Minibinder mutations at the surface of acyl carrier protein

The target is an acyl carrier protein from Pseudomonadota, possibly a single domain of it. Its site is largely helical, with aliphatic side chains and threonines bordered by charged residues.

Target sequence: MDSAALKEKLIAVLGQIQADSGLECPPLTGATKPIENLPKFDSKVWPVATTILATETGATIPNDVNIFVDETTKLPRSIDEIAAFVCALLKKQSEKEAAAA

Starting minibinder, 93 residues: SRFLREVKEVLKEAKQAFKDFKASYKGDKSLRVVSNGRKKLYKIAKKALRLVAQAGPDPEIDRLLDEIVSVIVSFFQTANAAEREVKAALANQ

In silico complex, binder last:
């Protein structure tokens, strides 16, 4: 799955999460930072949202990885940055599976 | 209240699903069992998100929601570890 397709899926999933929660969802773009721009997107929600995103994308997201915050800079990620991060996880997962064959 | 009962029901469902996953995986260390567990976890996660969004400032409800989230995280971590274990075993065949 390329980064553009993953971005579209991420936008759809975040929008669905907000809709299922009965919350307003602003227009989502690559520049949107979920932590800053989505109502009630707090730390209780992050691990649950990660579980949903992992299921939808097929990514095995490690336990110590935060897709919503860059742990090096402590800054929230934009949708573009999250998509690139998850895409890199999917590529690494695929490379490990191919190497094991 | 009806909401409090719903929160308690989802917590019970989450704990039971996690228990069932651990038992199933112990008896059958396969990607199929992991996949089934992840599907169940997904459904529970969606219910939990709705409850978190709807919750007011009641401390008992907040504690139960934290417990639900904790079970979801533990289940997710356990499924990830199980998947790694099965994939490693298959790579060594």
């Amino acid at each position: 799955m390329d980064s553009a397709a993953l971005k579209e899926k991420l936008i759809a999933v975040l929008g669905q999460i907000q809709a299922d929660s009965g919350l307003e969802c602003p227009p989502l773009t690559g520049a949107t930072k979920p932590i800053e721009n989505l109502p009630k997107f707090d730390s209780k929600v992050w691990p649950v949202a990660t579980t949903i995103l992992a299921t939808e994308t097929g990514a095995t997201i490690p336990n110590d990885v935060n897709i919503f915050v860059d742990e090096t800079t402590k800054l929230p990620r934009s949708i573009d940055e999250i998509a690139a991060f998850v895409c890199a996880l999917l590529k690494k997962q695929s490379e490990k599976e191919a190497a094991a064959a | 209240s009806r909401f409090l009962r719903e929160v308690k029901e989802v917590l019970k469902e989450a704990k039971q699903a996690f228990k069932d996953f651990k038992a199933s995986y112990k008896g059958d260390k396969s990607l199929r069992v992991v996949s089934n567990g992840r599907k169940k976890l997904y459904k529970i996660a969606k219910k939990a998100l709705r409850l978190v969004a709807q919750a007011g400032p009641d401390p008992e409800i907040d504690r139960l929601l934290d417990e639900i989230v904790s079970v979801i995280v533990s289940f997710f971590q356990t499924a990830n570890a199980a998947e790694r274990e099965v994939k490693a075993a298959l790579a060594n065949q």

The binder meets the site with its second and third helices. All effects on binding described here, like the structures, come from computational prediction rather than experiment. Each variant is compared with the parent sequence, meaning the best design so far, and its mutations are carried forward only where stated. Residues belong to the binder unless labelled as the target's.

Asp62Ser, in helix 3, replaces an aspartate that forms a salt bridge with target Lys44. The mutation is predicted to be neutral. Serine only grazes the lysine, so this bridge seems dispensable, perhaps because Asp66 pairs with the same charge.

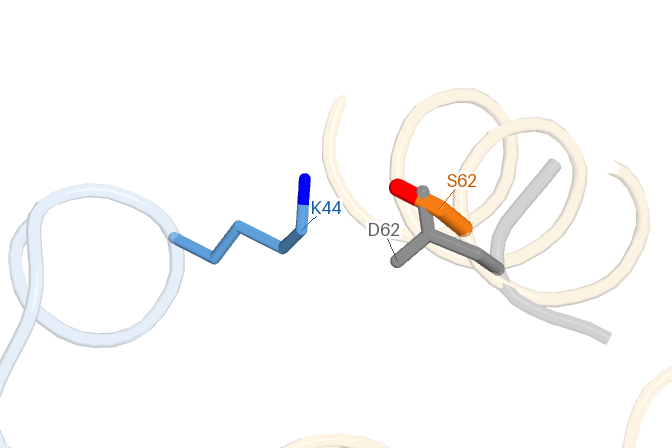
Asp62Ser beside target Lys44, with the old side chain gray, the new one orange and the target's residues blue. Only one of the repeated predictions is pictured each time, with dashes for its possible hydrogen bonds; a bond that most other predictions lack is treated as absent in the text.

Lys46Arg and Val52Glu alter two helix 2 residues, a lysine paired with target Asp20 and a valine resting on target Lys44. This variant is predicted to bind more weakly. Arg46 keeps the salt bridge and reaches target Ile52, while Glu52 lies against target Lys44 without forming one. An unpaired carboxylate may be costly there, though either mutation could be responsible.

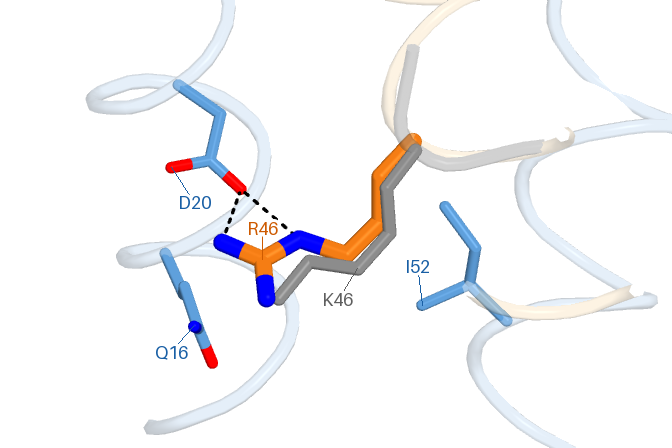
Lys46Arg with target Gln16, Asp20 and Ile52.

Ser35Ala removes a hydroxyl from a helix 2 position that has no consistent contact with the target. It is predicted to be tolerated. Alanine also stays clear of the interface, which probably explains the indifference.

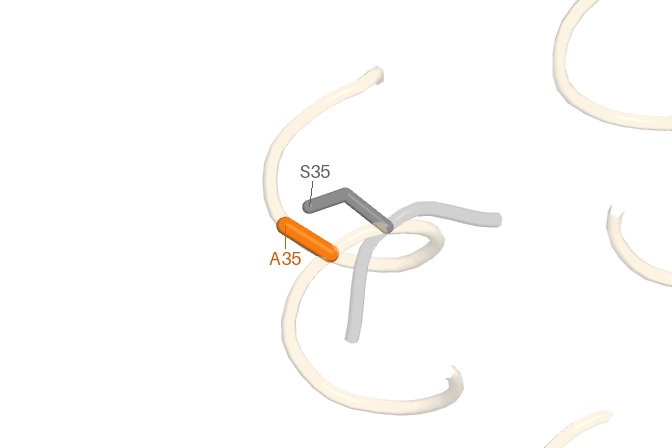
Ser35Ala, with no target residue near enough to show.

Leu41Met and Leu49Gln replace helix 2 leucines, the first touching target Thr51 and the second nestled among target Ile17, Val45, Val48 and Ile52. The predicted effect is strongly negative, and the binder can no longer be placed reliably. Burying a polar amide in that hydrophobic patch is a plausible cause, but the methionine may contribute.

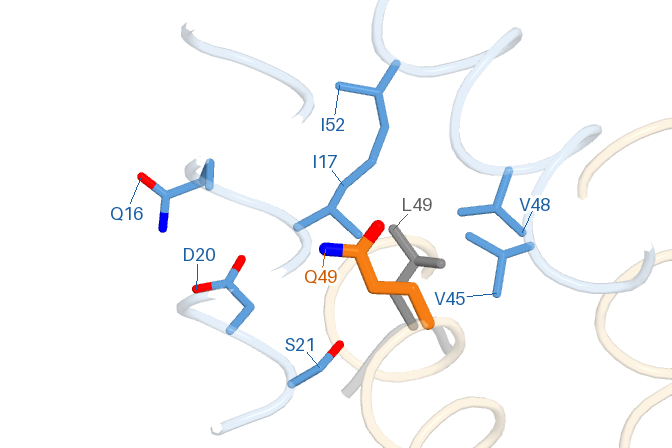
Leu49Gln amid target residues including Ile17, Val45, Val48 and Ile52.

Ala45Phe changes a helix 2 residue lying against target Ile52, and the accompanying Ile72His changes a helix 3 residue that brushes target Val48 and Thr51. Together they are predicted to be severely damaging. No dependable binding arrangement emerges. The rings may crowd the interface, or histidine may be too polar for it.

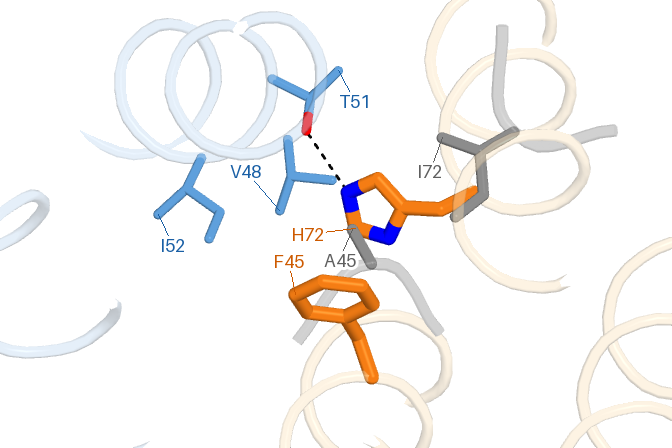
Ile72His and Ala45Phe with target Val48, Thr51 and Ile52.

Val69Gln, in helix 3, exchanges the valine that sits on target Val48. It is predicted to impair binding greatly. Glutamine contacts target Lys44 and Pro47 instead, and Ile72 settles on target Val48. Leu49 loses target Ile52, while Val52 and Asp62 lose their hold on target Lys44. The longer, polar side chain appears to disturb the fit of both helices.

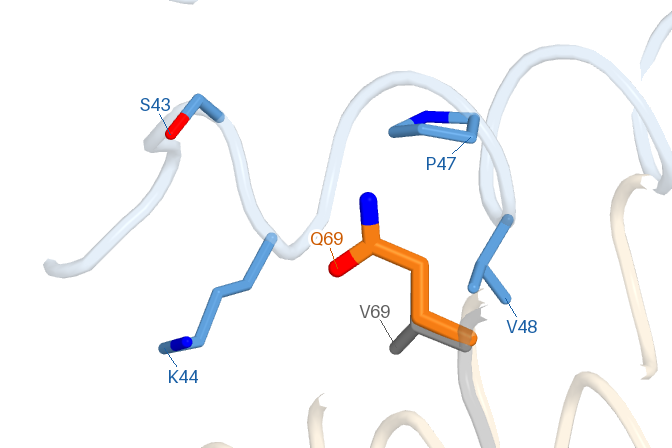
Val69Gln with target Ser43, Lys44, Pro47 and Val48.

Val52Ile adds a carbon to the helix 2 side chain that leans on target Lys44. The variant is predicted to bind more tightly and becomes the parent sequence. Isoleucine has the same partner, and may simply cover the hydrocarbon stem of the lysine more fully.

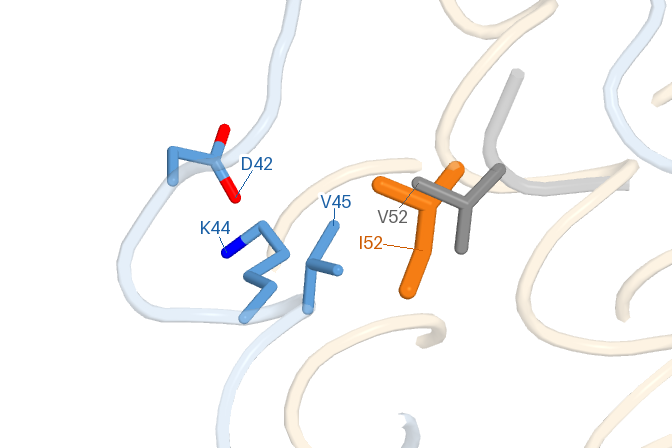
Val52Ile with target Asp42, Lys44 and Val45.

Ile52Ala shortens that side chain on target Lys44, while Arg84Glu reverses the charge of a helix 3 residue with no lasting target contact. The pair is predicted to be deleterious. Ala52 leaves the lysine and only skims target Lys40, whereas Glu84 gains a salt bridge with target Lys96. The lost packing plausibly outweighs the new bridge, although the effects are not separated.

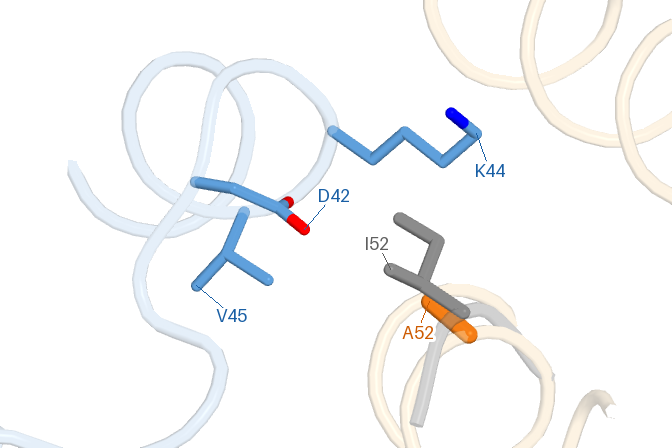
Ile52Ala with target Asp42, Lys44 and Val45.

Ile72Val trims the helix 3 residue in light contact with target Val48 and Thr51. Predicted binding is essentially unchanged. Valine rests against target Thr51, suggesting that either branched hydrocarbon fits here.

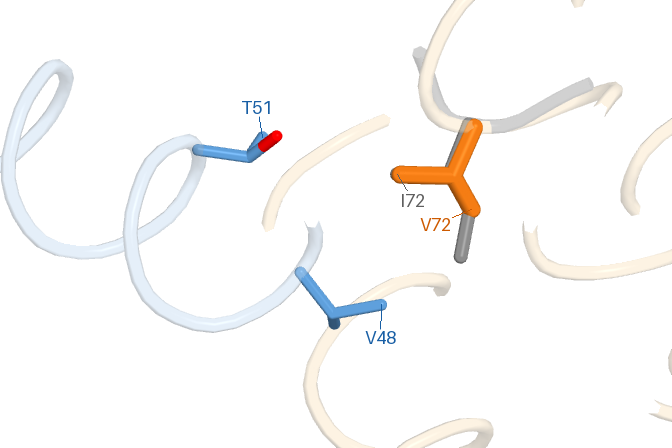
Ile72Val with target Val48 and Thr51.

Asp62Ser returns alongside Arg84Gln, replacing the aspartate paired with target Lys44 and the arginine that lacks a steady partner. The predicted effect is positive, and both mutations enter the parent sequence. Ser62 makes only faint contact with target Lys44, as does Gln84 with target Lys96. Since Asp62Ser alone is neutral in the starting design, the gain may come from removing a positive charge near target Lys96, or from the combination.

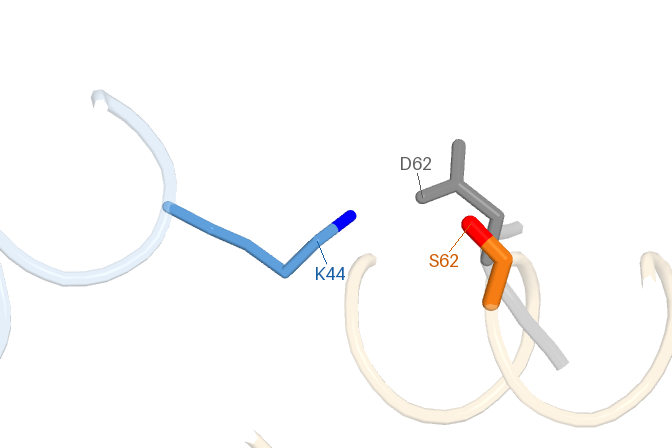
Asp62Ser with target Lys44.

Arg50Lys swaps basic residues in helix 2, where arginine just reaches target Asp20 and Ser21. This is predicted to be neutral. Lysine lies more closely against target Asp20, but with the charge conserved the difference seems unimportant.

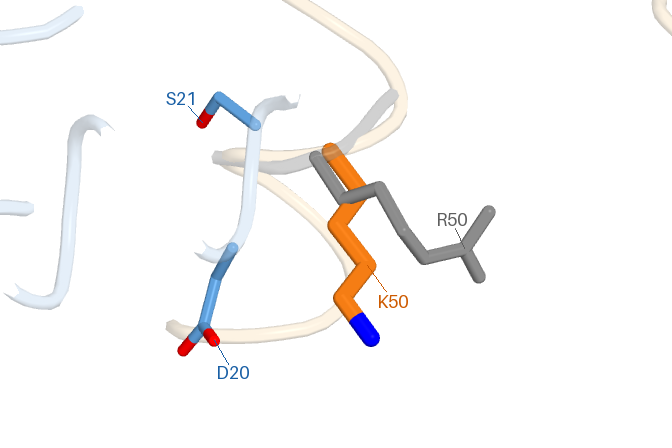
Arg50Lys with target Asp20 and Ser21.

Gln84Val replaces the glutamine that grazes target Lys96. Valine is predicted to be tolerated, with no gain. It makes no persistent target contact, so the glutamine's own contact probably adds little.

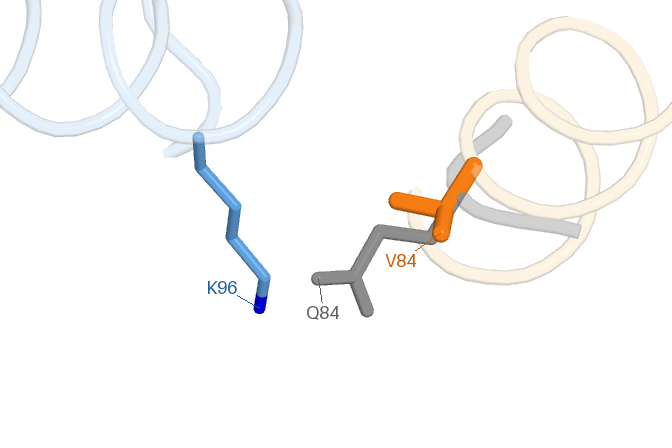
Gln84Val with target Lys96.

Ile52Val reverts the residue on target Lys44, and Asn80Pro replaces a helix 3 asparagine that touches target Thr60 and hydrogen-bonds to the backbone of target Ile61. The combination is predicted to impair binding. Val52 still meets the lysine, but Pro80 only brushes target Thr55. Leu41 loses target Thr51, and Tyr42 loses target Thr55 and its hydrogen bond to target Glu56, although Lys46 and Val69 gain packing. The reversion presumably gives up the earlier benefit, and proline may also distort the helix.

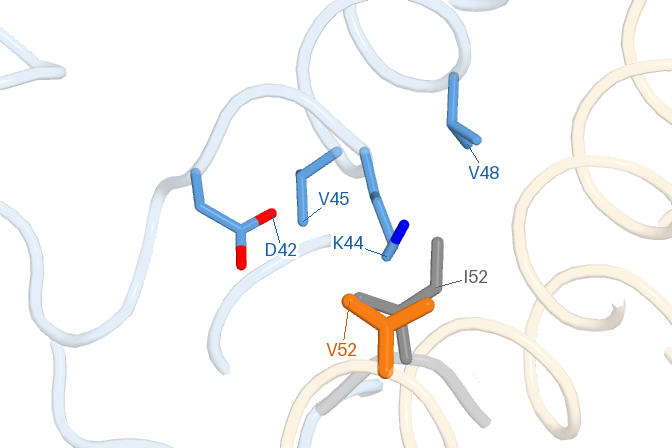
Ile52Val with target Asp42, Lys44, Val45 and Val48.

Tyr42Leu, in helix 2, replaces a tyrosine that spans target Ile52, Thr55 and Glu56 and hydrogen-bonds to the glutamate. The predicted effect is negligible. Leucine retains only target Ile52, and other contacts rearrange, with Lys46 touching target Asp20 without a salt bridge. Hydrophobic contact may matter more at position 42 than the hydrogen bond.

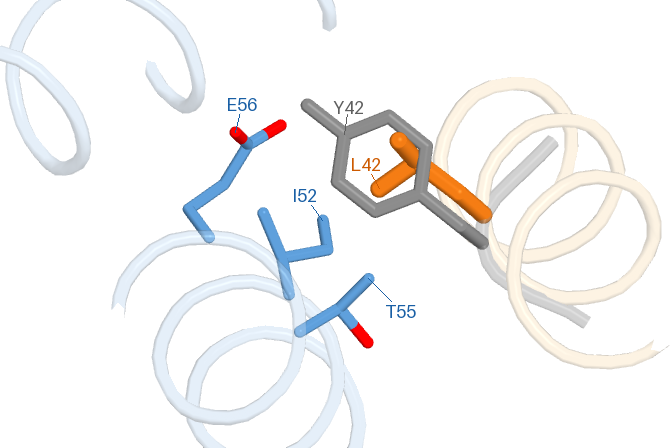
Tyr42Leu with target Ile52, Thr55 and Glu56.

Ile52Arg puts a long, charged side chain where isoleucine covers target Lys44. This variant is predicted to bind far more weakly. On the target, arginine forms a salt bridge with Asp42, hydrogen-bonds to the Lys40 backbone and touches Val45. However, the contact with target Lys44 disappears, Ala53 loses target Leu23, and Ile72 loses target Val48. The polar gains apparently cannot repay the lost packing.

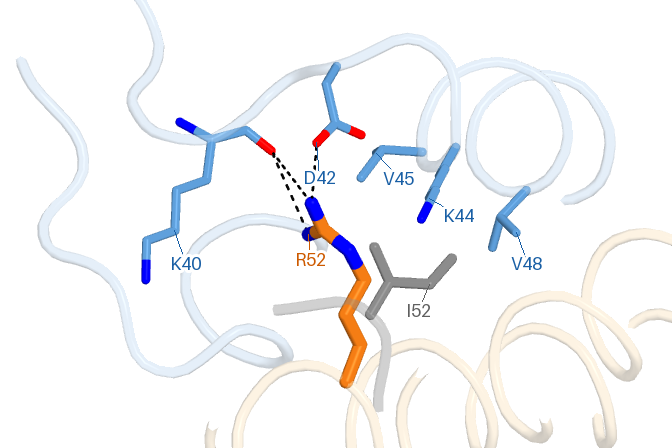
Ile52Arg with target Lys40, Asp42, Lys44, Val45 and Val48.

Ile52Trp substitutes a large aromatic ring for the same isoleucine on target Lys44. It is predicted to be highly deleterious. Tryptophan spreads over target Lys40, Asp42, Lys44 and Val45, and Glu83 gains a hydrogen bond to target Thr60. Yet Ile72 parts from target Val48 and Thr51, and Phe76 from target Ile61, suggesting that the extra bulk keeps helix 3 from seating properly.

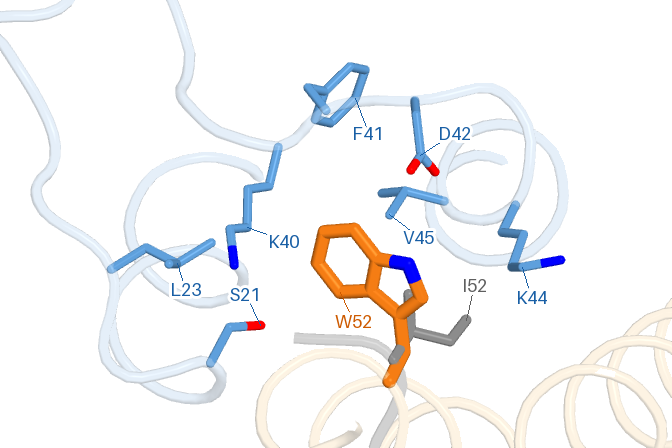
Ile52Trp amid target residues including Lys40, Asp42, Lys44 and Val45.

Lys46Ile and Lys87Arg change lysines in helices 2 and 3 that form salt bridges with target Asp20 and Glu97, respectively. The predicted effect is negative. Arg87 preserves its bridge, while Ile46 turns to target Ile52 and Phe76 loses target Ile61. Leaving target Asp20 without its partner is a likely cost, though neither mutation is tested alone.

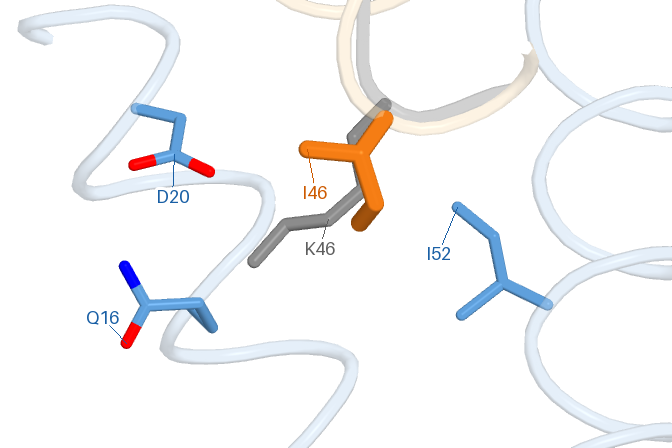
Lys46Ile with target Gln16, Asp20 and Ile52.

Ala91Leu enlarges a residue near the end of helix 3 that contacts target Ala100. It is predicted to be neutral. Leucine merely skims target Glu97 and Ala101, and Phe76 loses target Ile61, so these contacts seem to carry little weight.

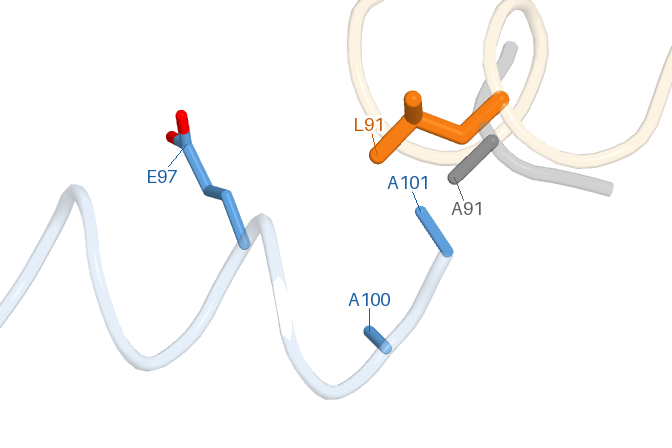
Ala91Leu with target Glu97, Ala100 and Ala101.

Ala45Val adds two methyl groups to the helix 2 residue that sits against target Ile52. The mutation is predicted to improve binding greatly and joins the parent sequence. Valine itself only lightly touches target Val48 and Ile52, but the binder shifts position. Lys46 gains packing against target Asp20, and Leu49 against target Asp20 and Ser21, while Leu41 and Tyr42 give up some of theirs. The modest added bulk may favor a better overall seating, as valine's own contacts do not explain the gain.

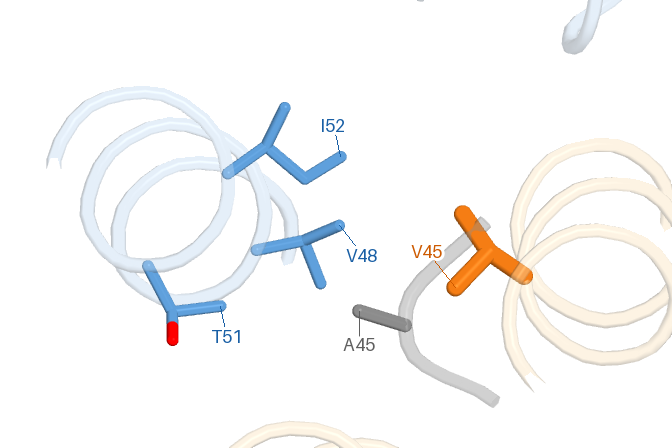
Ala45Val with target Val48, Thr51 and Ile52.

The best design overall combines Ala45Val, Val52Ile, Asp62Ser and Arg84Gln. It is predicted to bind far more tightly than the starting design, and its interface is modelled with confidence.

Final sequence: SRFLREVKEVLKEAKQAFKDFKASYKGDKSLRVVSNGRKKLYKIVKKALRLIAQAGPDPEISRLLDEIVSVIVSFFQTANAAEQEVKAALANQ

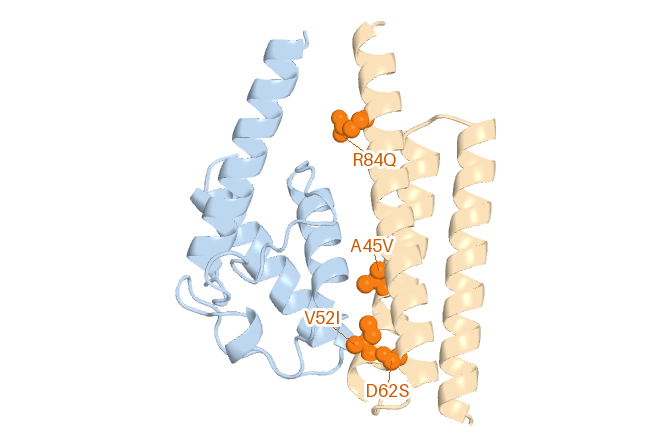
The final complex, with the target pale blue, the binder pale orange and side chains that differ from the start as orange spheres.

For this target, the predictions favor a closely fitted aliphatic center. Leu49 lies on target Ile17, Asp20 and Ser21, Val69 on target Pro47 and Val48, and the binder's Ile52 along target Lys44. Valine is preferred to alanine at position 45, and either isoleucine or valine serves at 72. Val73 and Phe76, neither of them varied, extend the hydrophobic contact across target Thr51.

Around this center, the final model places Lys46 against target Asp20 and pairs Asp66 with target Lys44. Tyr42, Ser62, Gln77 and Asn80 hydrogen-bond to target Glu56, Lys44, Asn63 and Thr55, respectively, although leucine is tolerated at 42. An uncharged residue suits position 84. The predictions argue against glutamine at 69 and arginine or tryptophan at 52, even when they add contacts. Less certainly, because the evidence comes from paired mutations, they also disfavor glutamine at 49, rings at 45 and 72, alanine or glutamate at 52, isoleucine at 46 and proline at 80.